# An antibody Fv on 8-oxo-dGTP diphosphatase

The surface this antibody covers runs from a group of strands, across neighbouring loops, to helices that expose both nonpolar and acidic side chains. It belongs to an 8-oxo-dGTP diphosphatase from Planctomycetota. Calls about binding here rest on how interfaces fare in predicted structures, so both structures and outcomes are computed, not measured.

The target sequence: MPATIAAVAIARTGPSGRPEWLVAQRLPAATFGGFWEWPGGKVEPGESGAQAAARELFEEVGVRVAALDLRPVGTPLHAGPIVLELFWTMAPRDAAPRAIGCAQVRWVQASELVGLTFPPANAPLTERIVALDRLITS

The starting Fv: VH: QVQLQESGPGLVAPSQSLSITCTVSGFSIEYQALNWVRQPPGKGLEWLGMILSNGFTYYNSALKSRLSISKDNSKSQVFLKMNSLHTDDTARYYCARSVFNSLGYWGQGTTLTVSS VL: DIVLTQSPASLSASVGETVTITCRASGNAGGYVAWYQQKQGKSPQLLVYYANRLADGVPSRFSGSGSGTQYSLKINSLQPDDFGSYYCQHTDAVPQTFGGGTKLEIK

Backbone model:
Amino acid sequence: MPATIAAVAIARTGPSGRPEWLVAQRLPAATFGGFWEWPGGKVEPGESGAQAAARELFEEVGVRVAALDLRPVGTPLHAGPIVLELFWTMAPRDAAPRAIGCAQVRWVQASELVGLTFPPANAPLTERIVALDRLITS
Amino acid sequence: QVQLQESGPGLVAPSQSLSITCTVSGFSIEYQALNWVRQPPGKGLEWLGMILSNGFTYYNSALKSRLSISKDNSKSQVFLKMNSLHTDDTARYYCARSVFNSLGYWGQGTTLTVSS
Amino acid sequence: DIVLTQSPASLSASVGETVTITCRASGNAGGYVAWYQQKQGKSPQLLVYYANRLADGVPSRFSGSGSGTQYSLKINSLQPDDFGSYYCQHTDAVPQTFGGGTKLEIK
């Protein structure tokens, strides 16, 4: 049975007027400890991908978004028995991310994002977010 | 603009220690990992290790007992140290930064010769 | 640790020819293979990441392919600037091992 993983990228408008994307750093004791990741996790029974992404975002960094506001980024990625769904939205204006299920959180521009080290499952998602950043930047 | 530059001693005697510095600009090592790679004359590339943003290090298992990677975020510098040198450690030493988990930015490298 | 075996170790070809260099992994690399070009006396340059994605600025005559344990770099219509050494690298996890290299020489 394929497992579905849902992940979410939230953006804010940074001081330069360019988007900044929220990334989380994995806990030192975790697999790939110290690598960066997009908030996300397994889709639970009875949950949509967008609902899972919204739930995981809150659990990991304490930011609330409505699942209905999440937009897909491309089609689902298939990696053997795993299906990866990626969503995005603008962060709430008052978002105050915290390191709840991770070592730290950071807002980063796409130019820095490409240089961060992600676990293999997350790395293709980062490529998609960088492409999205180019589309929404005039 | 991303730049990396290695500097080191050039010539070292056997049994001594190596210290090479990678100085970077255009990105922050506080948040991004840095890799070390070496290349003996006329031979291929050998990954030596990396230091992650949080300071954790991963090393080539064959060399782990002799390697130490550290950094100083405020100086934008990463340090490679290698103990108990012998002539087989003669190589060009590179530092490199990732692009999509692959080594997209390389320094020009610095040559280390280990000779008595 | 995954061991990468490149073949051939050296290759002679003429400008305009098409060549293929292979990289065999000792275990499933999951498509996390990068390719590098190194011209004589220069630092390596990234050509391909994730087995088949071209890095920025790389001409479309370069292409990567493969999955599992078998990966290839294809260079169509060789140009004079393409001669040098080529390396594959496993980028999935640590350690990030390199293949032994392939030297591409002008015939």

Binder residues are marked HC for the heavy chain or LC for the light chain, and unmarked residues are the target's. Numbering runs sequentially along each chain, not by an antibody scheme. Each variant is built on the best design so far and compared with it.

## The strands, the helical face and LC CDR3

What happens when HC N54->W is paired with LC Y49->Q? The CDR2 asparagine only grazes Q25, P28 and G34, while the framework tyrosine lies against helical E127 and hydrogen-bonds to it. Predicted affinity decreases sharply, and no credible complex emerges. Tryptophan may crowd its site, or glutamine may fail to replace the ring at E127.

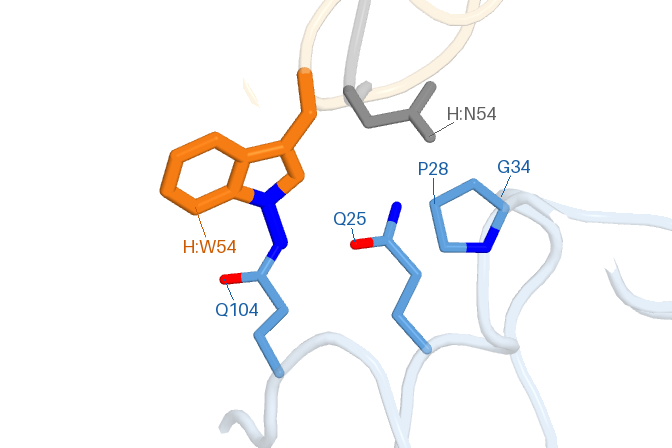
HC N54->W beside Q25, P28, G34 and Q104, with the old side chain gray, the new one orange and target residues blue. Dashes in these pictures mark polar contacts in a single prediction; the text goes by what most predictions agree on, which may be fewer bonds.

How does the interface take the charges of HC S53->D and HC F100->R? The serine hydrogen-bonds to Q25. The CDR3 phenylalanine makes a backbone-to-backbone hydrogen bond with V114 and rests on V114, T126, E127 and V130. The pair is expected to hurt badly, and the model cannot place the antibody reliably. Arginine probably suits the valines poorly, even with E127 nearby, but the aspartate could also be responsible.

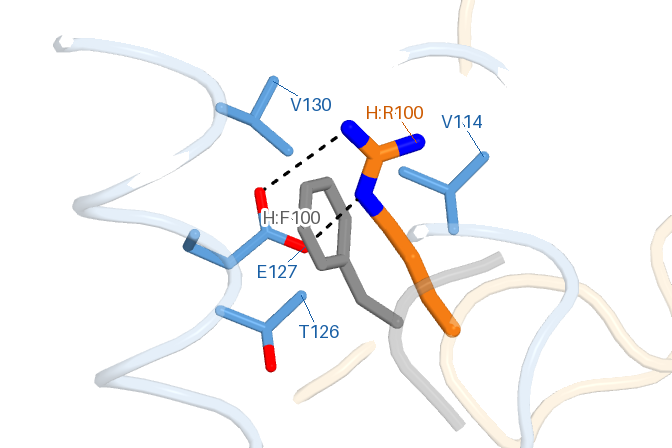
HC F100->R among V114, T126, E127 and V130.

What does LC Q96->W do, at a CDR3 position with no consistent target contact? Predicted affinity increases greatly, and this becomes the best design so far. The tryptophan packs on loop residue T117, probably filling space that glutamine leaves open.

Contacts shift elsewhere too. HC M50 gains F35, HC F56 gains G33, HC S53 moves its hydrogen bond from Q25 to Q104, and LC D92 leaves P120. Since the swap comes alone, it earns the credit, though part of its effect may lie in reseating the other loops.

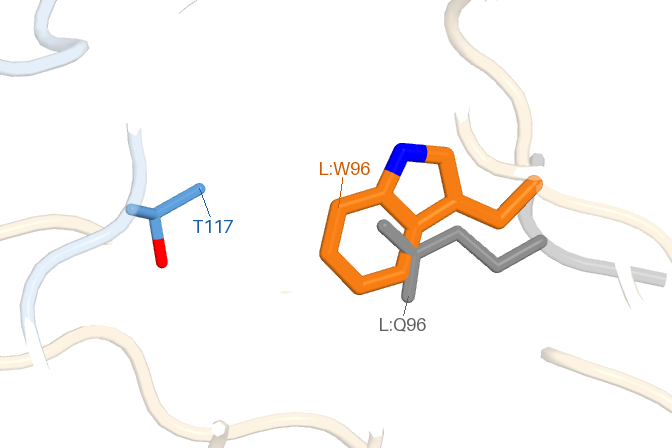
LC Q96->W next to T117.

## The tyrosines and HC CDR3

With LC W96 in place, what follows from HC Y31->H and LC Y50->D? The HC tyrosine, in CDR1, makes a backbone hydrogen bond to W36 and packs on W36 and R106. The LC tyrosine, in CDR2, bonds to the backbone of A123 and covers A123, P124 and E127. A steep decrease in affinity is predicted, with no dependable binding pose. Aspartate beside E127 could be repelled, and histidine may be too polar for the site at W36.

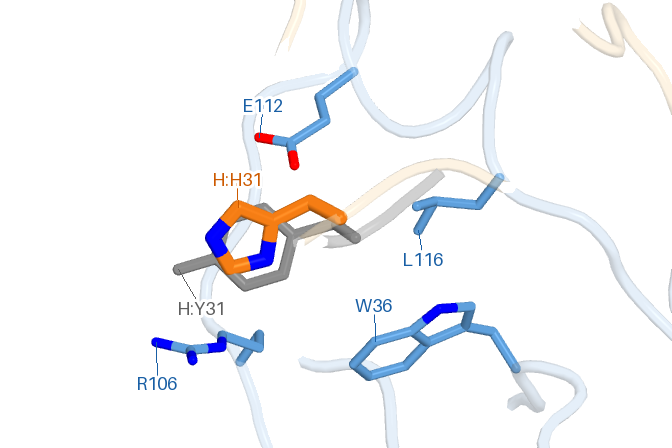
HC Y31->H, laid onto the earlier design's pose, with W36, R106, E112 and L116.

Where do HC Y58->F and HC N101->G lead? The CDR2 tyrosine packs on F35 and hydrogen-bonds to the backbone of G33. The CDR3 asparagine bonds to the backbone of F118 and touches F118 and A123. Together the swaps are expected to hurt severely, leaving the complex uncertain. Each removes a polar side-chain group, so lost bonds to the target's backbone are a plausible cause.

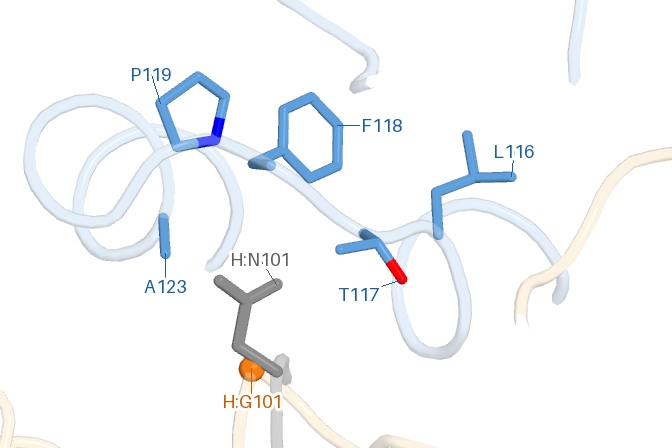
HC N101->G near L116, T117, F118, P119 and A123.

What if HC Y58->F comes with HC R97->Q instead? The tyrosine holds G33 and F35 as before, and the arginine merely brushes G115. Again predicted affinity decreases heavily and no convincing pose is found. The missing hydroxyl is common to both variants, which makes it a suspect. It is never removed alone, however, and the arginine might support the shape of CDR3.

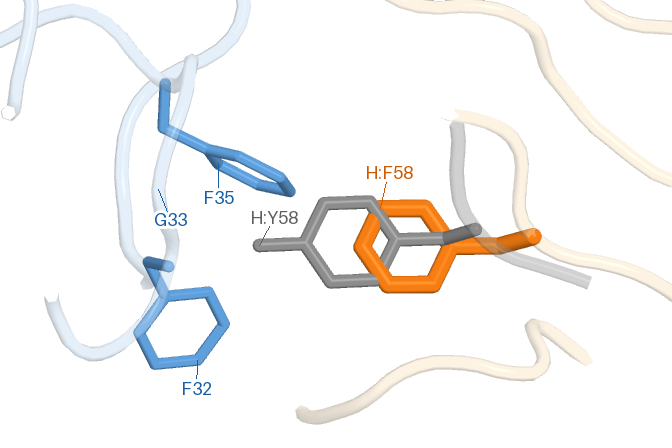
HC Y58->F alongside F32, G33 and F35.

Now, what about HC S98->K with LC Y32->H? The CDR3 serine skims V114, G115 and T117, while the CDR1 tyrosine bonds to the backbone of P120 and lies on P120 and P124. This variant is expected to hurt a great deal, and its docking is unresolved. A long, charged lysine may not fit against the target here, and histidine may cover the prolines less well.

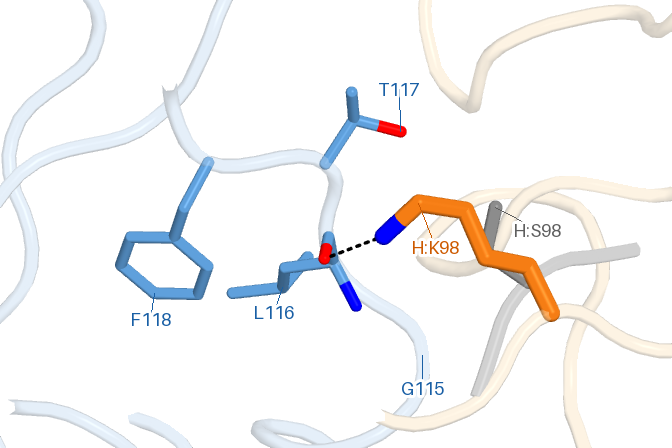
HC S98->K beside G115, L116, T117 and F118.

What does HC N101->K do by itself, replacing the asparagine that bonds to the F118 backbone and touches A123? Predicted affinity decreases dramatically, and the model settles on no trustworthy complex. Here a single swap is responsible. A compact, neutral amide probably suits this stretch of backbone, which would also fit the earlier result with glycine.

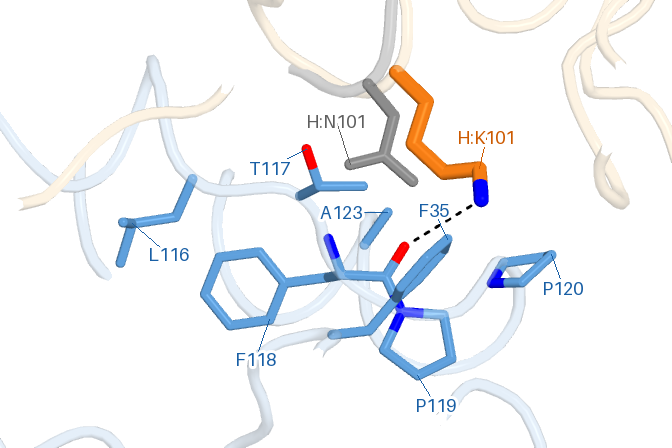
HC N101->K with F35, L116, T117, F118, P119, P120 and A123.

## Around G115 and E127

How does HC Q32->L fare together with HC F100->H? The CDR1 glutamine packs on G115, and the phenylalanine spans V114, T126, E127 and V130. The combination is expected to hurt, though less drastically.

Leucine touches G115 and L116. Histidine keeps its hold on V114 and hydrogen-bonds to E127, but gives up packing on T126, E127 and V130. HC N101 loses A123, and the hydrogen bonds from LC Y49 to E127 and LC Y50 to A123 disappear. A new polar contact seems poor compensation for a looser fit along the helix, although leucine's share is unknown.

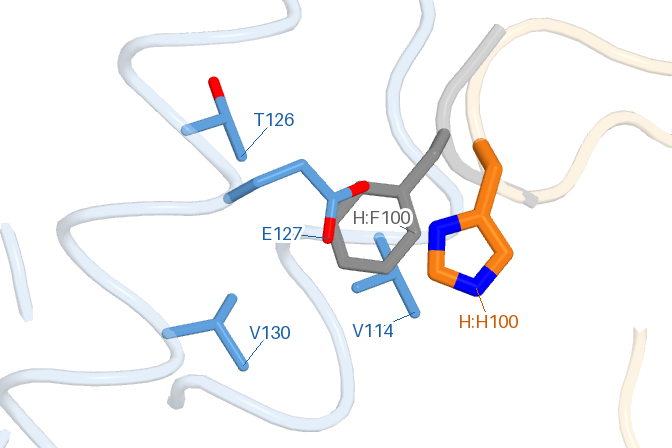
HC F100->H against V114, T126, E127 and V130.

What comes of HC S98->H and LC Y50->H? The serine lightly touches V114, G115 and T117, and the tyrosine covers A123, P124 and E127 while bonding to the A123 backbone. Predicted affinity is essentially unchanged, so neither swap is kept.

HC H98 packs on T117 and bonds to it. LC H50 still packs on A123 and E127, lets go of P124, and moves its hydrogen bond to E127. Elsewhere LC Y49 gains packing on E127, HC S53 returns to Q25, and HC F56 and HC Y58 lose their contacts with G33. Gains and losses may simply cancel.

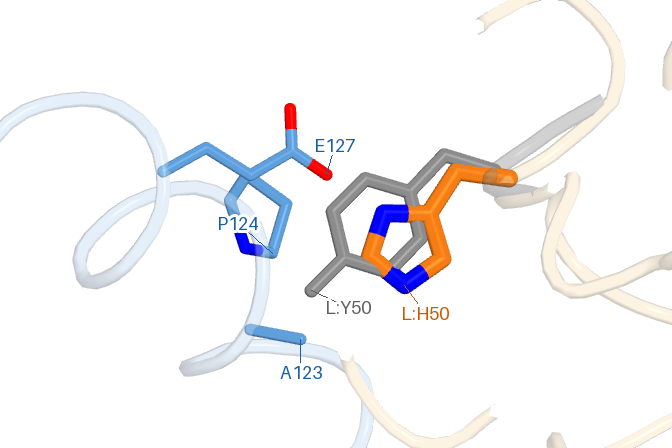
LC Y50->H beside A123, P124 and E127.

What is the effect of HC Q32->I with HC F56->I? The glutamine rests on G115, and the CDR2 phenylalanine on P28 and G33. Predicted affinity increases, and both swaps join the best design so far. HC I32 reaches E112 as well as G115, while HC I56 keeps only P28. A branched, nonpolar side chain may sit well on the helix, where G115 has no side chain in the way, but this variant cannot divide the credit.

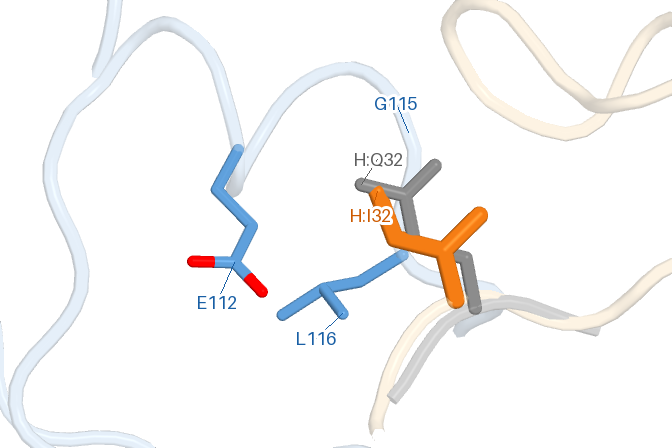
HC Q32->I with E112, G115 and L116.

## HC CDR1 and its neighbours

What happens with HC I32->T and HC V99->W? The isoleucine packs on E112 and G115, and the CDR3 valine on V114. The prediction is a decrease in affinity. Threonine only grazes G115 and L116, tryptophan still packs on just V114, and HC S98 gains a hydrogen bond to T117. Threonine branches like isoleucine but is shorter and polar, so lost packing is a likely cause, though the bulky tryptophan may contribute.

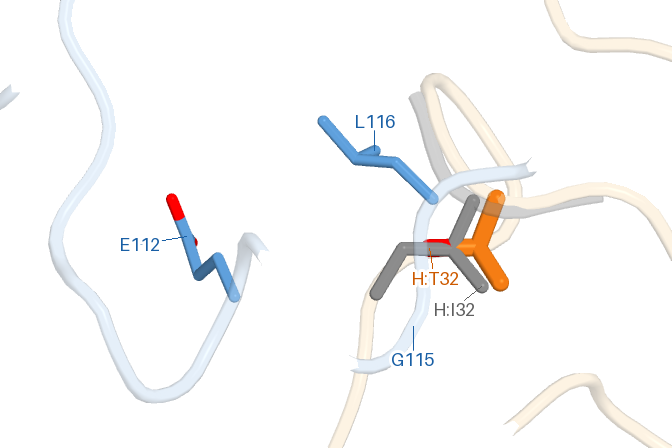
HC I32->T near E112, G115 and L116.

How do HC Y31->H and HC F100->H behave together? The tyrosine lies on W36 and R106, the phenylalanine on V114, T126, E127 and V130, and each makes a backbone hydrogen bond. They are expected to hurt greatly, with no reliable pose to inspect. Both have already appeared in weaker variants, though never alone. Smaller, more polar rings may weaken two separate patches at once.

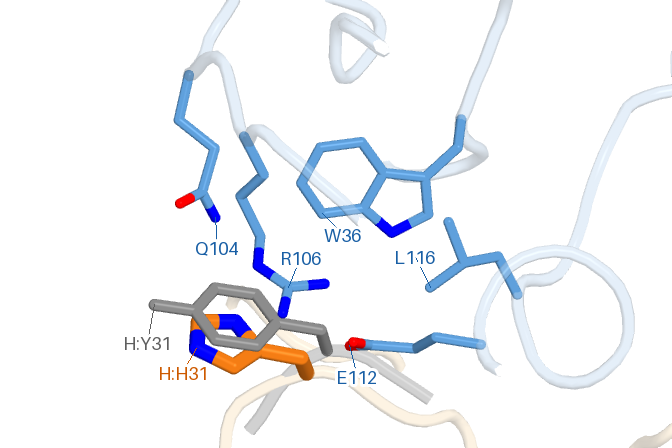
HC Y31->H with W36, Q104, R106, E112 and L116.

What do HC I32->Y and LC Y50->R bring? The isoleucine sits on E112 and G115, and the tyrosine on A123, P124 and E127, bonded to the A123 backbone. Predicted affinity decreases sharply.

The new contacts look attractive: HC Y32 bonds to the E112 backbone and packs on E112, G115 and L116, while LC R50 packs on P124 and forms a salt bridge with E127. Yet the hold on A123 is gone, HC Y31 loses its packing on W36, HC V99 loses V114, and HC F100 loses T126. The new side chains may prop the surfaces apart.

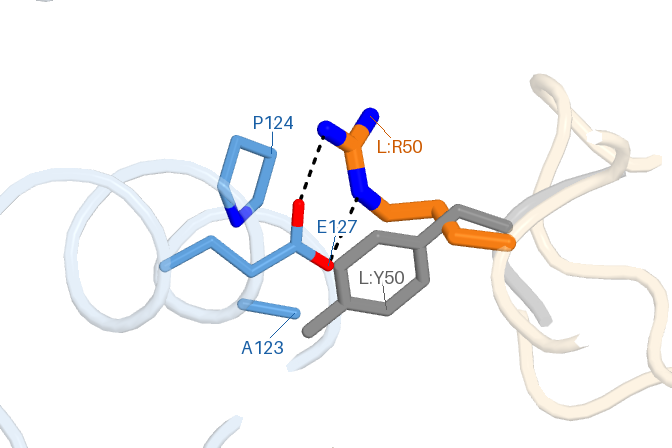
LC Y50->R beside A123, P124 and E127.

What changes with HC Y31->W and LC R53->K? The tyrosine packs on W36 and R106 and has a backbone bond to W36, while the CDR2 arginine packs on E127 and forms a salt bridge with it. Predicted affinity holds about level, and the best design so far stays. Lysine preserves both interactions with E127. Tryptophan adds E112 to its packing but loses the hydrogen bond, perhaps an even trade.

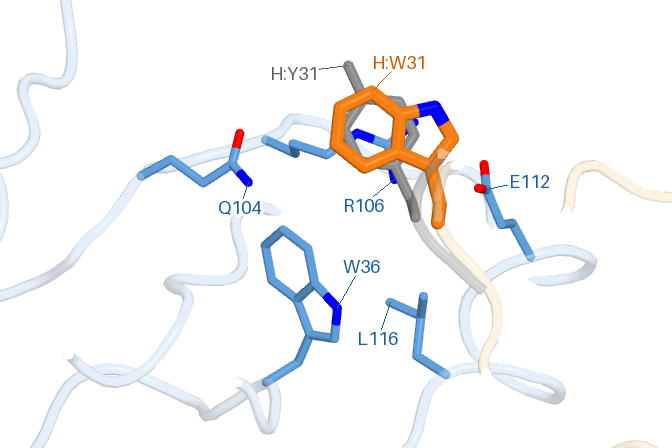
HC Y31->W among W36, Q104, R106, E112 and L116.

What does HC I32->G do alone, taking away the side chain that rests on E112 and G115? A large decrease in predicted affinity follows. Glycine scarcely reaches G115 and L116. This isolates the value of the isoleucine, which probably supplies packing and may also steady CDR1.

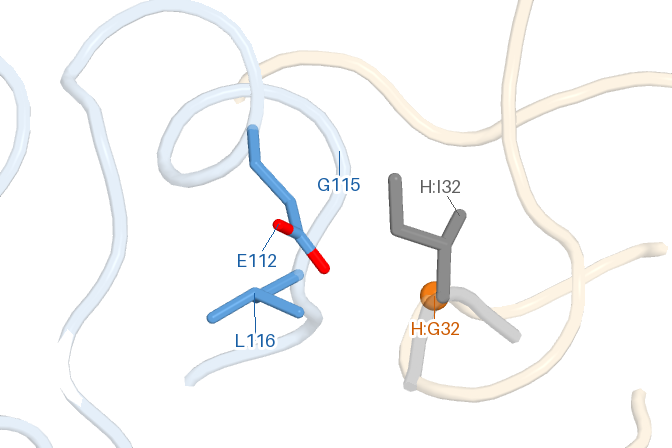
HC I32->G with E112, G115 and L116.

And what of HC Y31->L with HC S98->G? The tyrosine holds W36 and R106, and the serine skims V114, G115 and T117. This pair is expected to help, and both swaps are kept. Leucine retains the backbone bond to W36 and packs on W36, R106, V108 and E112, while glycine only brushes V114 and G115. Leucine's wider nonpolar fit is a plausible reason. Glycine might let CDR3 settle, but its contacts show no gain, and neither swap is tested alone.

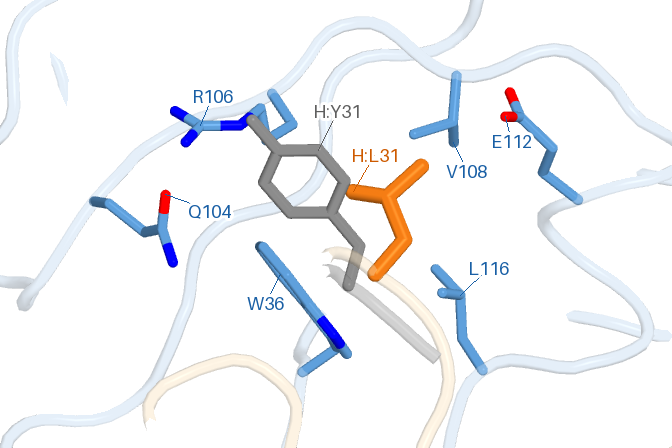
HC Y31->L among W36, Q104, R106, V108, E112 and L116.

## The whole interface

The best design overall carries LC Q96->W, HC Q32->I, HC F56->I, HC Y31->L and HC S98->G. Its modelled interface is confident, and its predicted affinity is far above that of the start.

The final Fv: VH: QVQLQESGPGLVAPSQSLSITCTVSGFSIELIALNWVRQPPGKGLEWLGMILSNGITYYNSALKSRLSISKDNSKSQVFLKMNSLHTDDTARYYCARGVFNSLGYWGQGTTLTVSS VL: DIVLTQSPASLSASVGETVTITCRASGNAGGYVAWYQQKQGKSPQLLVYYANRLADGVPSRFSGSGSGTQYSLKINSLQPDDFGSYYCQHTDAVPWTFGGGTKLEIK

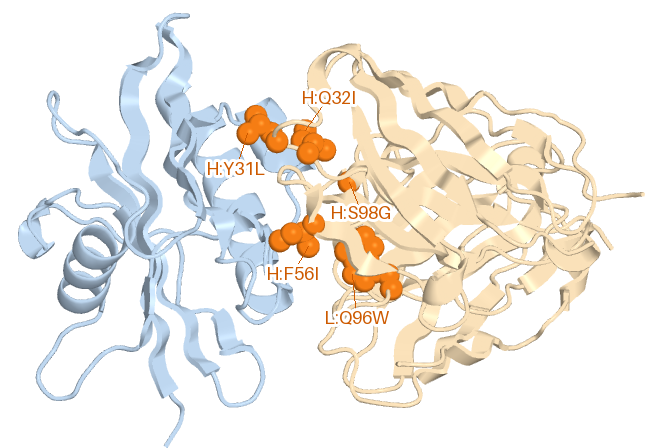
The whole final complex, with the target pale blue, the binder pale orange and side chains that differ from the start as orange spheres.

What does this target want from a binder? The predictions favor nonpolar packing at several sites: tryptophan at LC 96 against T117, isoleucine at HC 32 over G115, leucine at HC 31 beside W36 and V108, and phenylalanine at HC 100 between V114 and V130. Isoleucine at HC 56 and glycine at HC 98 fit as well.

They also favor polar groups that meet the target's backbone, with HC N101 at F118, HC Y58 at G33 and LC Y50 at A123. LC Y32 covers the prolines, and E127 is served by LC Y49 and a positive charge at LC 53, where arginine and lysine both appear acceptable.

The clearest things to avoid, each expected to hurt on its own, are lysine at HC 101 and glycine at HC 32. Paired swaps cast further doubt on histidine at HC 31, polar or charged residues at HC 100, charge at LC 50 and loss of the HC Y58 hydroxyl. On this surface, the predictions give little reward for a new hydrogen bond or salt bridge that comes at the cost of existing packing.